# Side-chain requirements of a minibinder against NifB

Target, the bacterial FeMo cofactor biosynthesis protein NifB: MKVAFATQDLRRVDAHFGWAKNIAIYDVAPSGHVFLKAVEFEGDLKEDGDDDKLAPKIEAIKDCAILYVAAIGGAGAARVVANNIHPIKVNKPENILALLEKLERVLKGTPPPWLRKALAKDQRRTFEFDE

Starting minibinder, 65 residues: QNNKLSKKEKEEFIQALLKLMSQNKKYIKEVKSSEEYSDEEKKEIIEFFQLILDQYEEIYREYVQ

Here is the predicted structure of the unmutated complex.
């Protein structure tokens, strides 16, 4: 399953979702994790008409199951959850690799239904079967 | 100018959020009473899902306001 991290330095979850410089995306399974990409975002101080400031970030994480943030506003959180993405607010800046290791251990157990669905949801993308 | 969810989307979001909160509360209780996990495993699993539950409760309070 894909997991996103709101980050300034690509090492820690230390960013508010609305102002994150970067979103780092990993693929995570009980067996381990793989870095997929980092998406960079500019500060948005422009009046680009009616442009939605969160739309680029939502699009970047649209296929992720989990979003780690240092903070998130109510409207942003509602849109993230409406896209079947589960936001997790860390209480202090945490190392991304440490969070990935915790998540791997959780996934080795018997996770709740919503997390099992997230693992199964990637079947058309992650399977290498012909057709 | 925030793009807000429609009335129907807001209702669906609230119901989804309440269902997720209920699932996590039930799961935490099951882990606490389980004999299949060590005390250390219980602590890690409960802390992880408690963080998720706390976030959902915060979103619910902010959103319903």
């Amino acid at each position: 399953m894909k997991v996103a991290f709101a980050t300034q330095d690509l090492r820690r979850v230390d960013a508010h979702f609305g102002w994150a410089k970067n979103i780092a995306i990993y693929d995570v399974a009980p067996s381990g994790h793989v870095f997929l990409k980092a998406v960079e975002f500019e500060g948005d101080l422009k009046e680009d008409g009616d442009d939605d400031k969160l739309a680029p970030k939502i699009e970047a994480i649209k296929d992720c199951a989990i979003l780690y943030v240092a903070a998130i506003g109510g409207a942003g959180a509602a849109r993230v959850v409406a896209n079947n993405i589960h936001p997790i607010k860390v209480n202090k800046p945490e190392n991304i690799l440490a969070l990935l290791e915790k998540l791997e251990r959780v996934l080795k157990g018997t996770p709740p239904p919503w997390l099992r669905k997230a693992l199964a949801k990637d079947q058309r993308r992650t399977f290498e079967f012909d057709e | 100018q925030n793009n807000k969810l429609s009335k129907k989307e807001k209702e669906e979001f609230i119901q989804a959020l309440l269902k997720l909160m209920s699932q996590n509360k039930k799961y935490i209780k099951e882990v606490k009473s389980s004999e299949e996990y060590s005390d250390e495993e219980k602590k890690e699993i409960i802390e992880f899902f408690q963080l998720i539950l706390d976030q959902y409760e915060e979103i619910y309070r902010e959103y319903v306001q």

The site on NifB spans a helical patch (Ala77, Ala78, Val81), a strand (His86 to Lys89), another helix (Lys102 to Val106) and a proline-rich loop leading to Trp114. The binder covers it with two helices. Every swap below is made in the binder and compared with the parent sequence, the best design up to that point. All structures and outcomes are computational predictions about the interface, not measurements.

## 1. p.Ile59Leu

The swap p.Ile59Leu is predicted to impair binding. In the parent sequence, Ile59 of the second helix rests on target Ala77. Leucine has the same volume but branches farther from the backbone. The altered binder cannot be placed reliably on the target, so no new contacts are available to explain the loss.

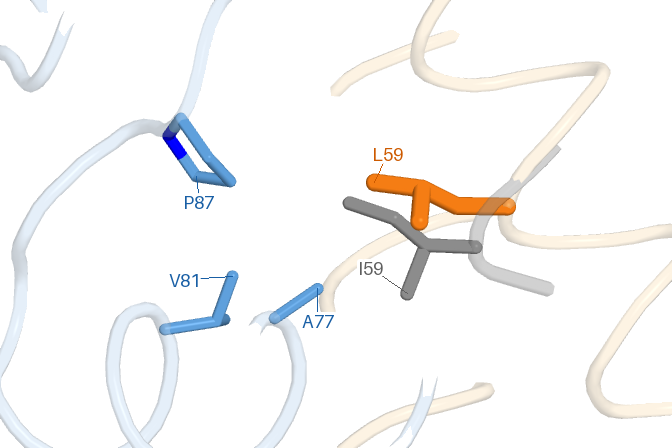
Binder p.Ile59Leu with target Ala77, Val81 and Pro87, showing the old side chain in gray, the new in orange and the target residues in blue. Dashes in these pictures mark polar contacts in a single prediction; the description keeps to bonds found in a majority of the models.

## 2. p.Ile52Phe

With p.Ile52Phe, the design far outperforms the parent sequence in silico. Binder Ile52, midway along the second helix, touches target Ile88 and Trp114. Phenylalanine keeps both and also reaches target Ile66, His86 and Pro87, suggesting that the broad ring covers nonpolar surface that isoleucine leaves open. Elsewhere, binder Gln23 gains contact with target Pro113 and a hydrogen bond to the Trp114 backbone. The swap is carried forward.

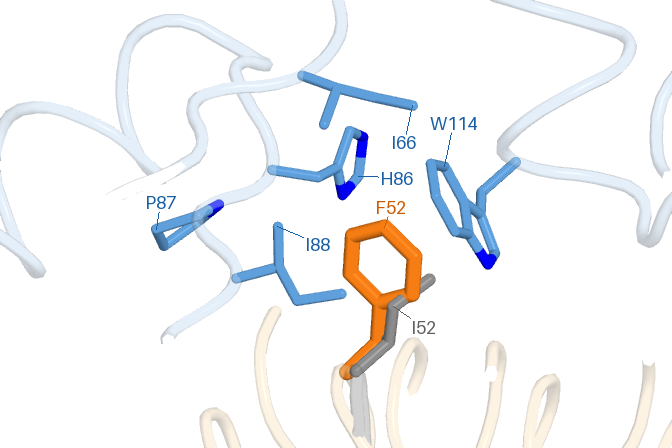
Binder p.Ile52Phe among target Ile66, His86, Pro87, Ile88 and Trp114.

## 3. p.Leu20Lys + p.Tyr56His

Together, p.Leu20Lys + p.Tyr56His are predicted to diminish binding sharply. Binder Leu20, on the first helix, lies against target His86 and Trp114, while binder Tyr56 hydrogen-bonds to the same histidine. The variant has no dependable bound arrangement. A charge beside nonpolar surface or the shorter reach of histidine could be responsible, but the two effects cannot be separated.

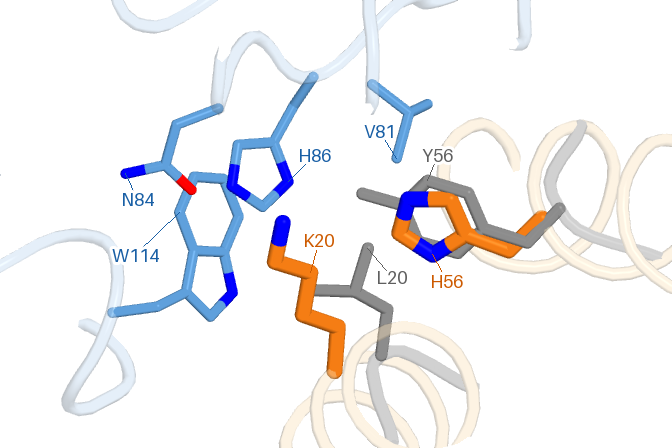
Binder p.Leu20Lys + p.Tyr56His near target Val81, Asn84, His86 and Trp114.

## 4. p.Asn24Gln + p.Phe52Met

The pair p.Asn24Gln + p.Phe52Met underperforms in silico. Binder Asn24 hydrogen-bonds to target Trp114, whereas the longer glutamine only grazes that residue and Pro112. Binder Met52 retains target His86, Ile88 and Trp114 but gives up Ile66 and Pro87. A flexible chain may fill this space less well than a ring, although the lost hydrogen bond could also contribute.

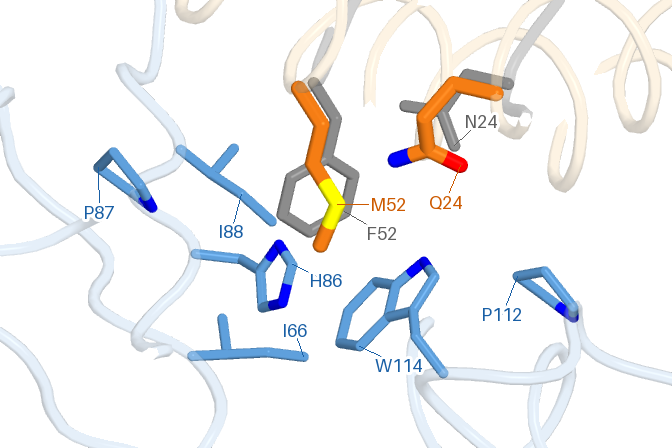
Binder p.Asn24Gln + p.Phe52Met with target Ile66, His86, Pro87, Ile88, Pro112 and Trp114.

## 5. p.Gln55Thr + p.Val64Ser

Combining p.Gln55Thr + p.Val64Ser is predicted to improve binding. In the parent sequence, Gln55 touches only target Pro87. Threonine extends this packing to target Ile88 and Lys89 and restores a hydrogen bond to the Lys89 backbone seen in the starting design. Binder position 64 makes no lasting contact in either form, so the compact threonine is the likelier contributor, though it is not tested alone. Binder Glu36 also gains a hydrogen bond to target Thr110, while binder Leu20 loses its packing. Both swaps are kept.

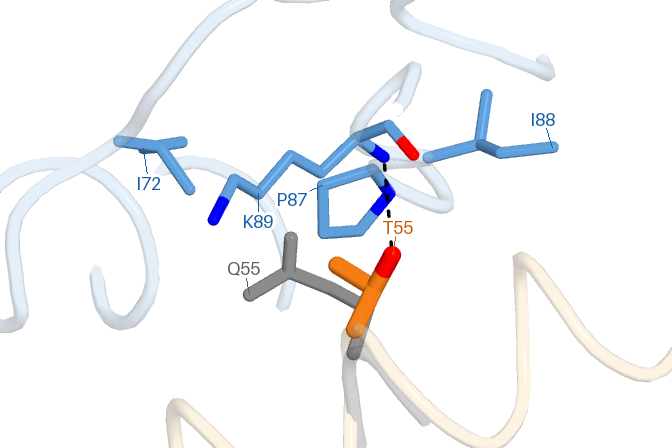
Binder p.Gln55Thr beside target Ile72, Pro87, Ile88 and Lys89.

## 6. p.Phe48Leu

On its own, p.Phe48Leu is predicted to impair binding severely. Binder Phe48, on the second helix, bridges Ile88 on the target strand and Leu103 and Val106 on the neighbouring target helix. Leucine reaches only Val106. The smaller side chain appears to leave this groove underfilled, with no accompanying swap to compensate.

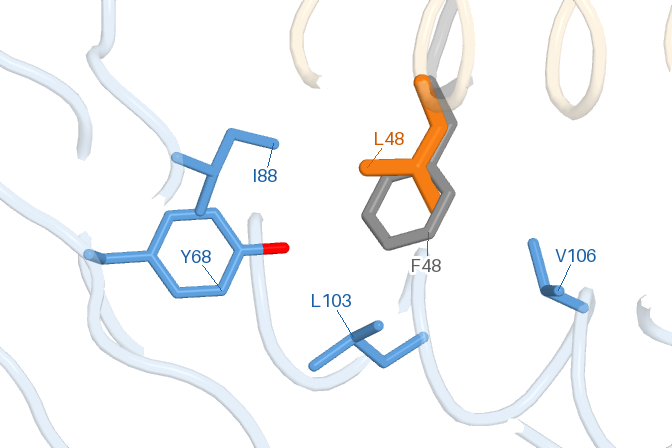
Binder p.Phe48Leu with target Tyr68, Ile88, Leu103 and Val106.

## 7. p.Lys4Glu + p.Leu20Phe

Predicted binding is essentially unchanged by p.Lys4Glu + p.Leu20Phe. The charge reversal falls in a binder loop, at a position with no stable target contact. Binder Leu20 now only brushes target His86, whereas phenylalanine settles against Val81, Asn84 and His86. That gain may be offset by packing lost between binder Phe13 and target Ala77, and between binder Glu44 and target Arg105. Neither swap is retained.

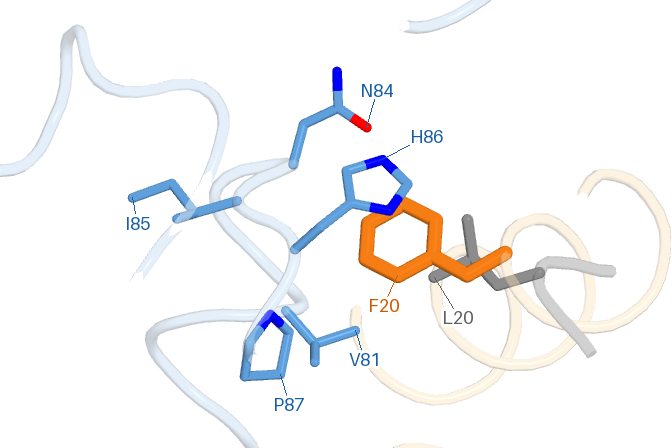
Binder p.Leu20Phe near target Val81, Asn84 and His86.

## 8. p.Phe52Gln + p.Glu62Gln

The design carrying p.Phe52Gln + p.Glu62Gln underperforms the parent sequence in silico. Binder Gln52 hydrogen-bonds to target His86 and still touches Ile88, but loses Ile66, Pro87 and Trp114. Binder Gln62 keeps the hydrogen bond to the target backbone at Gly74 and adds another at Ile72. The new polar contacts apparently do not repay the loss of aromatic packing.

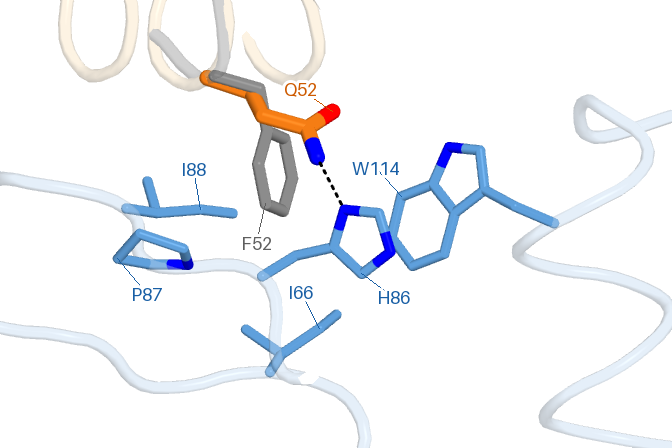
Binder p.Phe52Gln among target Ile66, His86, Pro87, Ile88 and Trp114.

## 9. p.Phe48Ser + p.Phe49Tyr

The adjacent swaps p.Phe48Ser + p.Phe49Tyr are predicted to diminish binding greatly. Between them, the two binder phenylalanines cover target Ile88, Leu103, Val106, Pro112 and Leu115. Serine removes one ring, and tyrosine adds a hydroxyl to the other in nonpolar surroundings. Either could be costly, but the variant's position on the target is too uncertain to reveal its contacts.

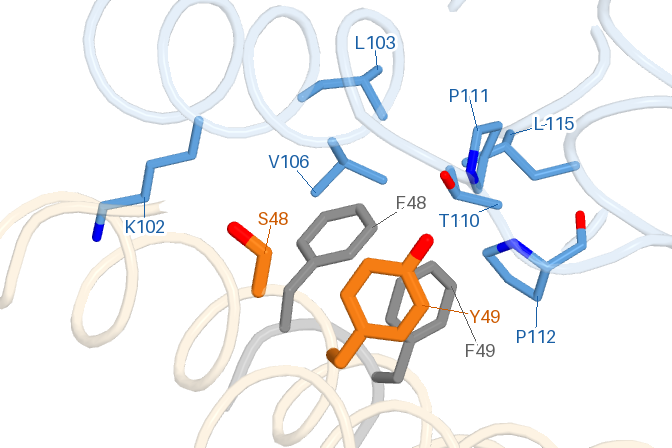
Binder p.Phe48Ser + p.Phe49Tyr with target Leu103, Val106, Pro112 and Leu115.

## 10. p.Phe13Gln + p.Glu58His

In silico, p.Phe13Gln + p.Glu58His underperforms by a wide margin. Binder Phe13, on the first helix, covers target Ala77, Ala78 and Val81, whose small nonpolar side chains leave room for a ring. Glutamine touches only target Ala82. Meanwhile, binder Glu58 forms a salt bridge with target Lys89, whereas histidine merely skims target Ile72. Either loss, or both, could account for the result.

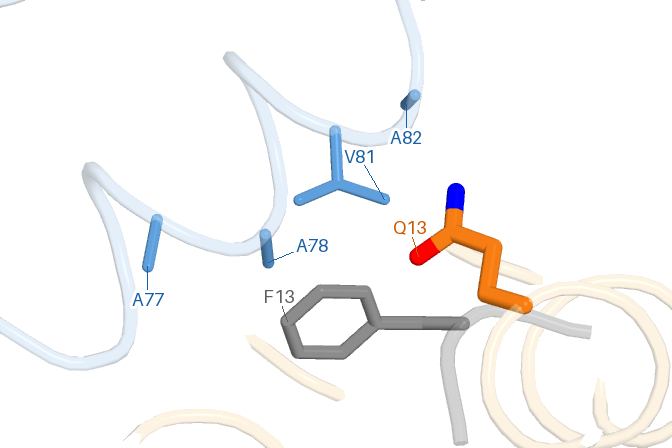
Binder p.Phe13Gln beside target Ala77, Ala78, Val81 and Ala82.

## 11. p.Phe49Leu

The single swap p.Phe49Leu is predicted to impair binding substantially. Binder Phe49 sits among target Val106, Pro112 and Leu115, while leucine holds no persistent contact with the target. Binder Phe48 picks up target Leu115, evidently without making up the difference. Hydrophobicity alone therefore seems insufficient at position 49, where the reach of the ring probably matters.

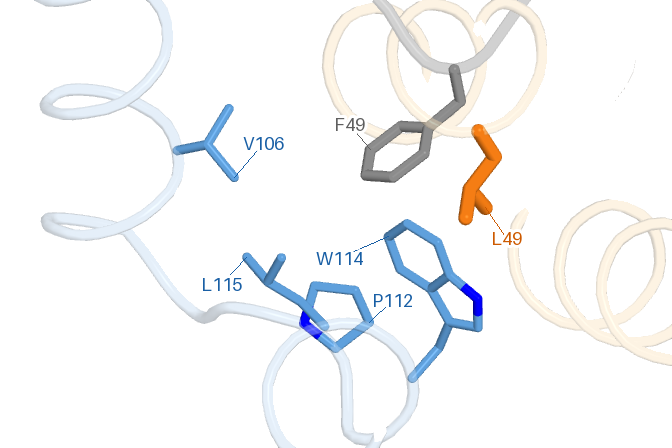
Binder p.Phe49Leu with target Val106, Pro112, Trp114 and Leu115.

## 12. p.Tyr27Trp

Introducing p.Tyr27Trp is predicted to diminish binding steeply. Binder Tyr27, on the first helix, lies along target Thr110, Pro111 and Pro112 and hydrogen-bonds to the Thr110 backbone. Tryptophan preserves the packing and extends it to target Pro113, but lacks that bond. This suggests that a well-placed hydroxyl is worth more against this loop than additional ring surface.

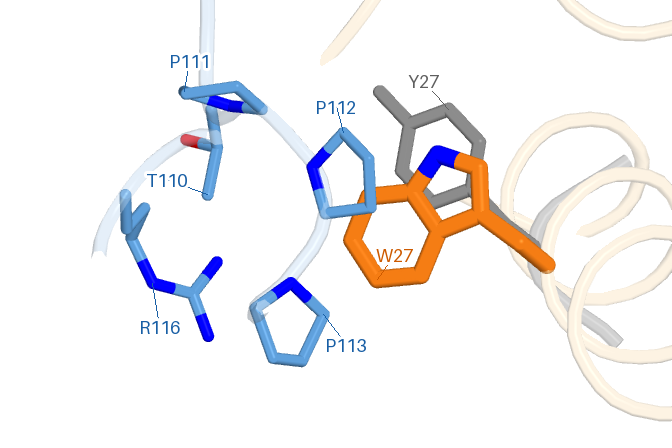
Binder p.Tyr27Trp alongside target Thr110, Pro111, Pro112 and Pro113.

## 13. p.Phe48Leu + p.Leu51Gln

The combination p.Phe48Leu + p.Leu51Gln roughly matches the parent sequence in silico. Binder Leu48 again loses target Ile88 and Leu103, this time touching Lys102 as well as Val106. Binder Gln51 keeps its predecessor's contact with target Ile88 and adds a hydrogen bond to the Lys89 backbone. Since p.Phe48Leu alone is so costly in design 6, glutamine appears to compensate, perhaps through that bond. The pair is not adopted.

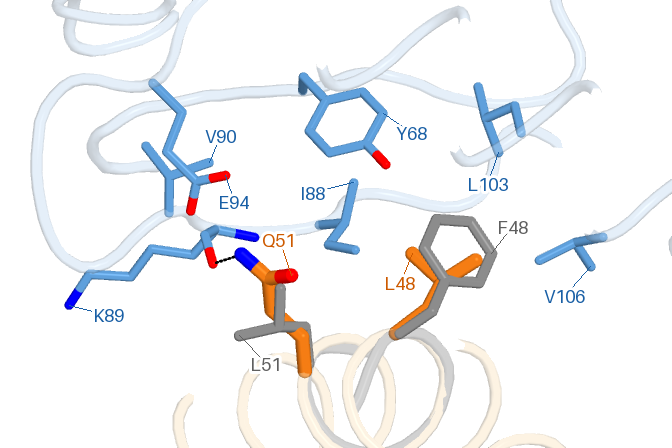
Binder p.Phe48Leu + p.Leu51Gln with target Tyr68, Ile88, Lys89, Leu103 and Val106.

## 14. p.Glu44Asp + p.Leu51Glu

The swaps p.Glu44Asp + p.Leu51Glu are predicted to impair binding. Binder Glu44 both lies against target Arg105 and forms a salt bridge with it, and the shorter aspartate keeps only the bridge. Binder Glu51 still touches target Ile88, but brings a charge to a nonpolar contact. Both changes may be unfavorable. Elsewhere, binder Glu47 gains a salt bridge to target Lys102, and binder Glu36 loses its hydrogen bond to target Thr110.

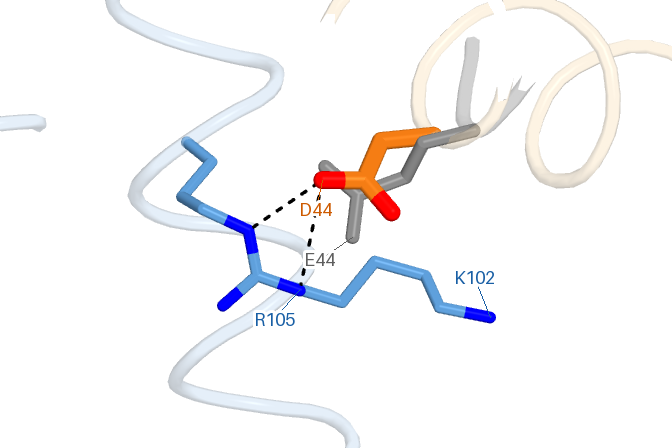
Binder p.Glu44Asp near target Lys102 and Arg105.

## 15. p.Phe48Tyr + p.Ile59Leu

Pairing p.Phe48Tyr + p.Ile59Leu is predicted to boost binding. Binder Tyr48 keeps the ring's contacts with target Leu103 and Val106, and exchanges Ile88 for packing and a hydrogen bond with target Tyr68. Binder Leu59 rests on target Ala77, as isoleucine does, and binder Tyr63 gains a hydrogen bond to the backbone of target Ala75. Because p.Ile59Leu alone underperforms in design 1, tyrosine is the more plausible source of the gain, although that comparison involves a different parent sequence. Both swaps are carried forward.

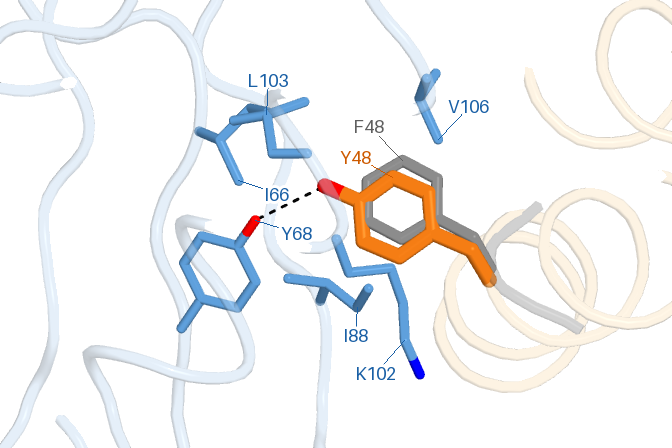
Binder p.Phe48Tyr among target Tyr68, Ile88, Leu103 and Val106.

## 16. p.Arg61Lys

The swap p.Arg61Lys leaves predicted binding about the same. Neither side chain engages the target consistently from this position on the second helix, and the positive charge is conserved, which fits a neutral result. The parent sequence stands.

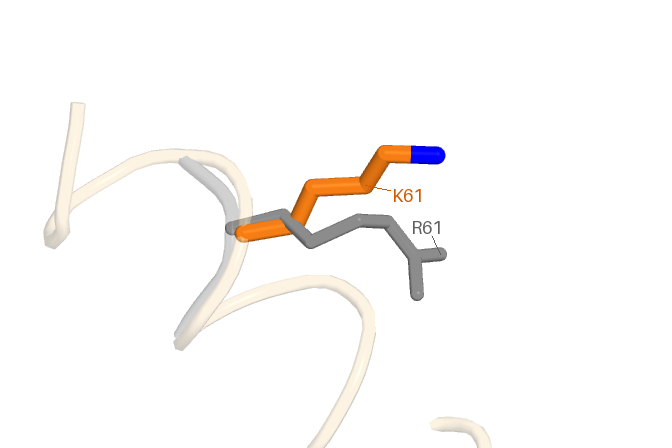
Binder p.Arg61Lys, with no target residue near enough to be drawn.

## 17. p.Asn3Ala + p.Gln23Gly

With p.Asn3Ala + p.Gln23Gly, the design performs on a par with the parent sequence in silico. Binder position 3, in the N-terminal loop, only grazes target Ala75 in either form. Binder Gln23 no longer holds the contacts it gains in design 2, and glycine makes none, so there seems little to lose at the interface. Neither swap is kept.

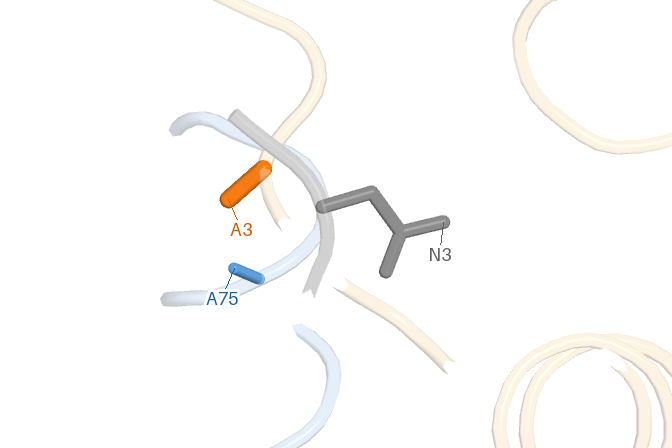
Binder p.Asn3Ala near target Ala75.

## The resulting binder and the preferences of the site

The best overall is design 15, which carries p.Phe48Tyr + p.Ile52Phe + p.Gln55Thr + p.Ile59Leu + p.Val64Ser. It far outperforms the starting binder in silico, and its interface is predicted with confidence.

Final sequence: QNNKLSKKEKEEFIQALLKLMSQNKKYIKEVKSSEEYSDEEKKEIIEYFQLFLDTYEELYREYSQ

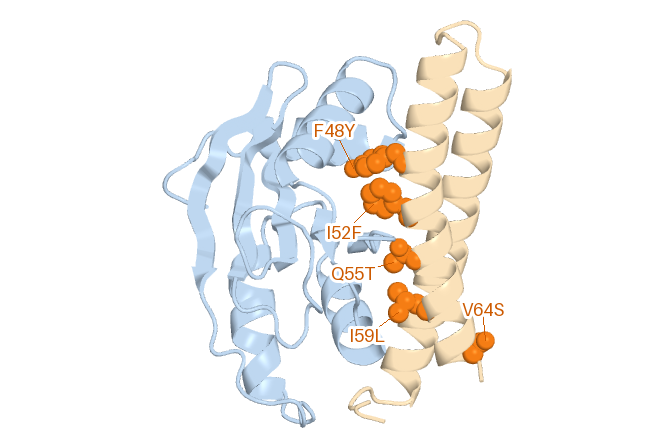
The whole final complex, with NifB in pale blue, the binder in pale orange and side chains that differ from the start as orange spheres.

The predictions favor an aromatic core on the binder's second helix. Phenylalanine at 52 spans target Ile66, His86, Ile88 and Trp114, and phenylalanine at 49 reaches target Val106 and Pro112. At 48, a ring suits target Leu103 and Val106, with tyrosine adding a hydrogen bond to target Tyr68. On the first helix, binder Phe13 covers the target's alanine-rich patch, and binder Tyr27 supplies both a ring and a hydrogen bond to the loop at target Thr110.

Around this core, the favored design places polar groups opposite specific partners. Binder Thr55 meets the backbone of target Lys89, binder Tyr56 hydrogen-bonds to target His86, and binder Glu44 and Glu58 pair with target Arg105 and Lys89, respectively. These assignments, like that of Phe13, rest on paired swaps and are less certain. Binder positions 3, 4, 23, 61 and 64 appear to tolerate the changes tried.

The predictions disfavor replacing the core rings with aliphatic or small polar side chains, although glutamine at 51 can offset leucine at 48. They also disfavor tryptophan at 27 and, more tentatively, charges at 20 or 51. Extra bulk appears useful where it fills open nonpolar surface without costing an existing interaction.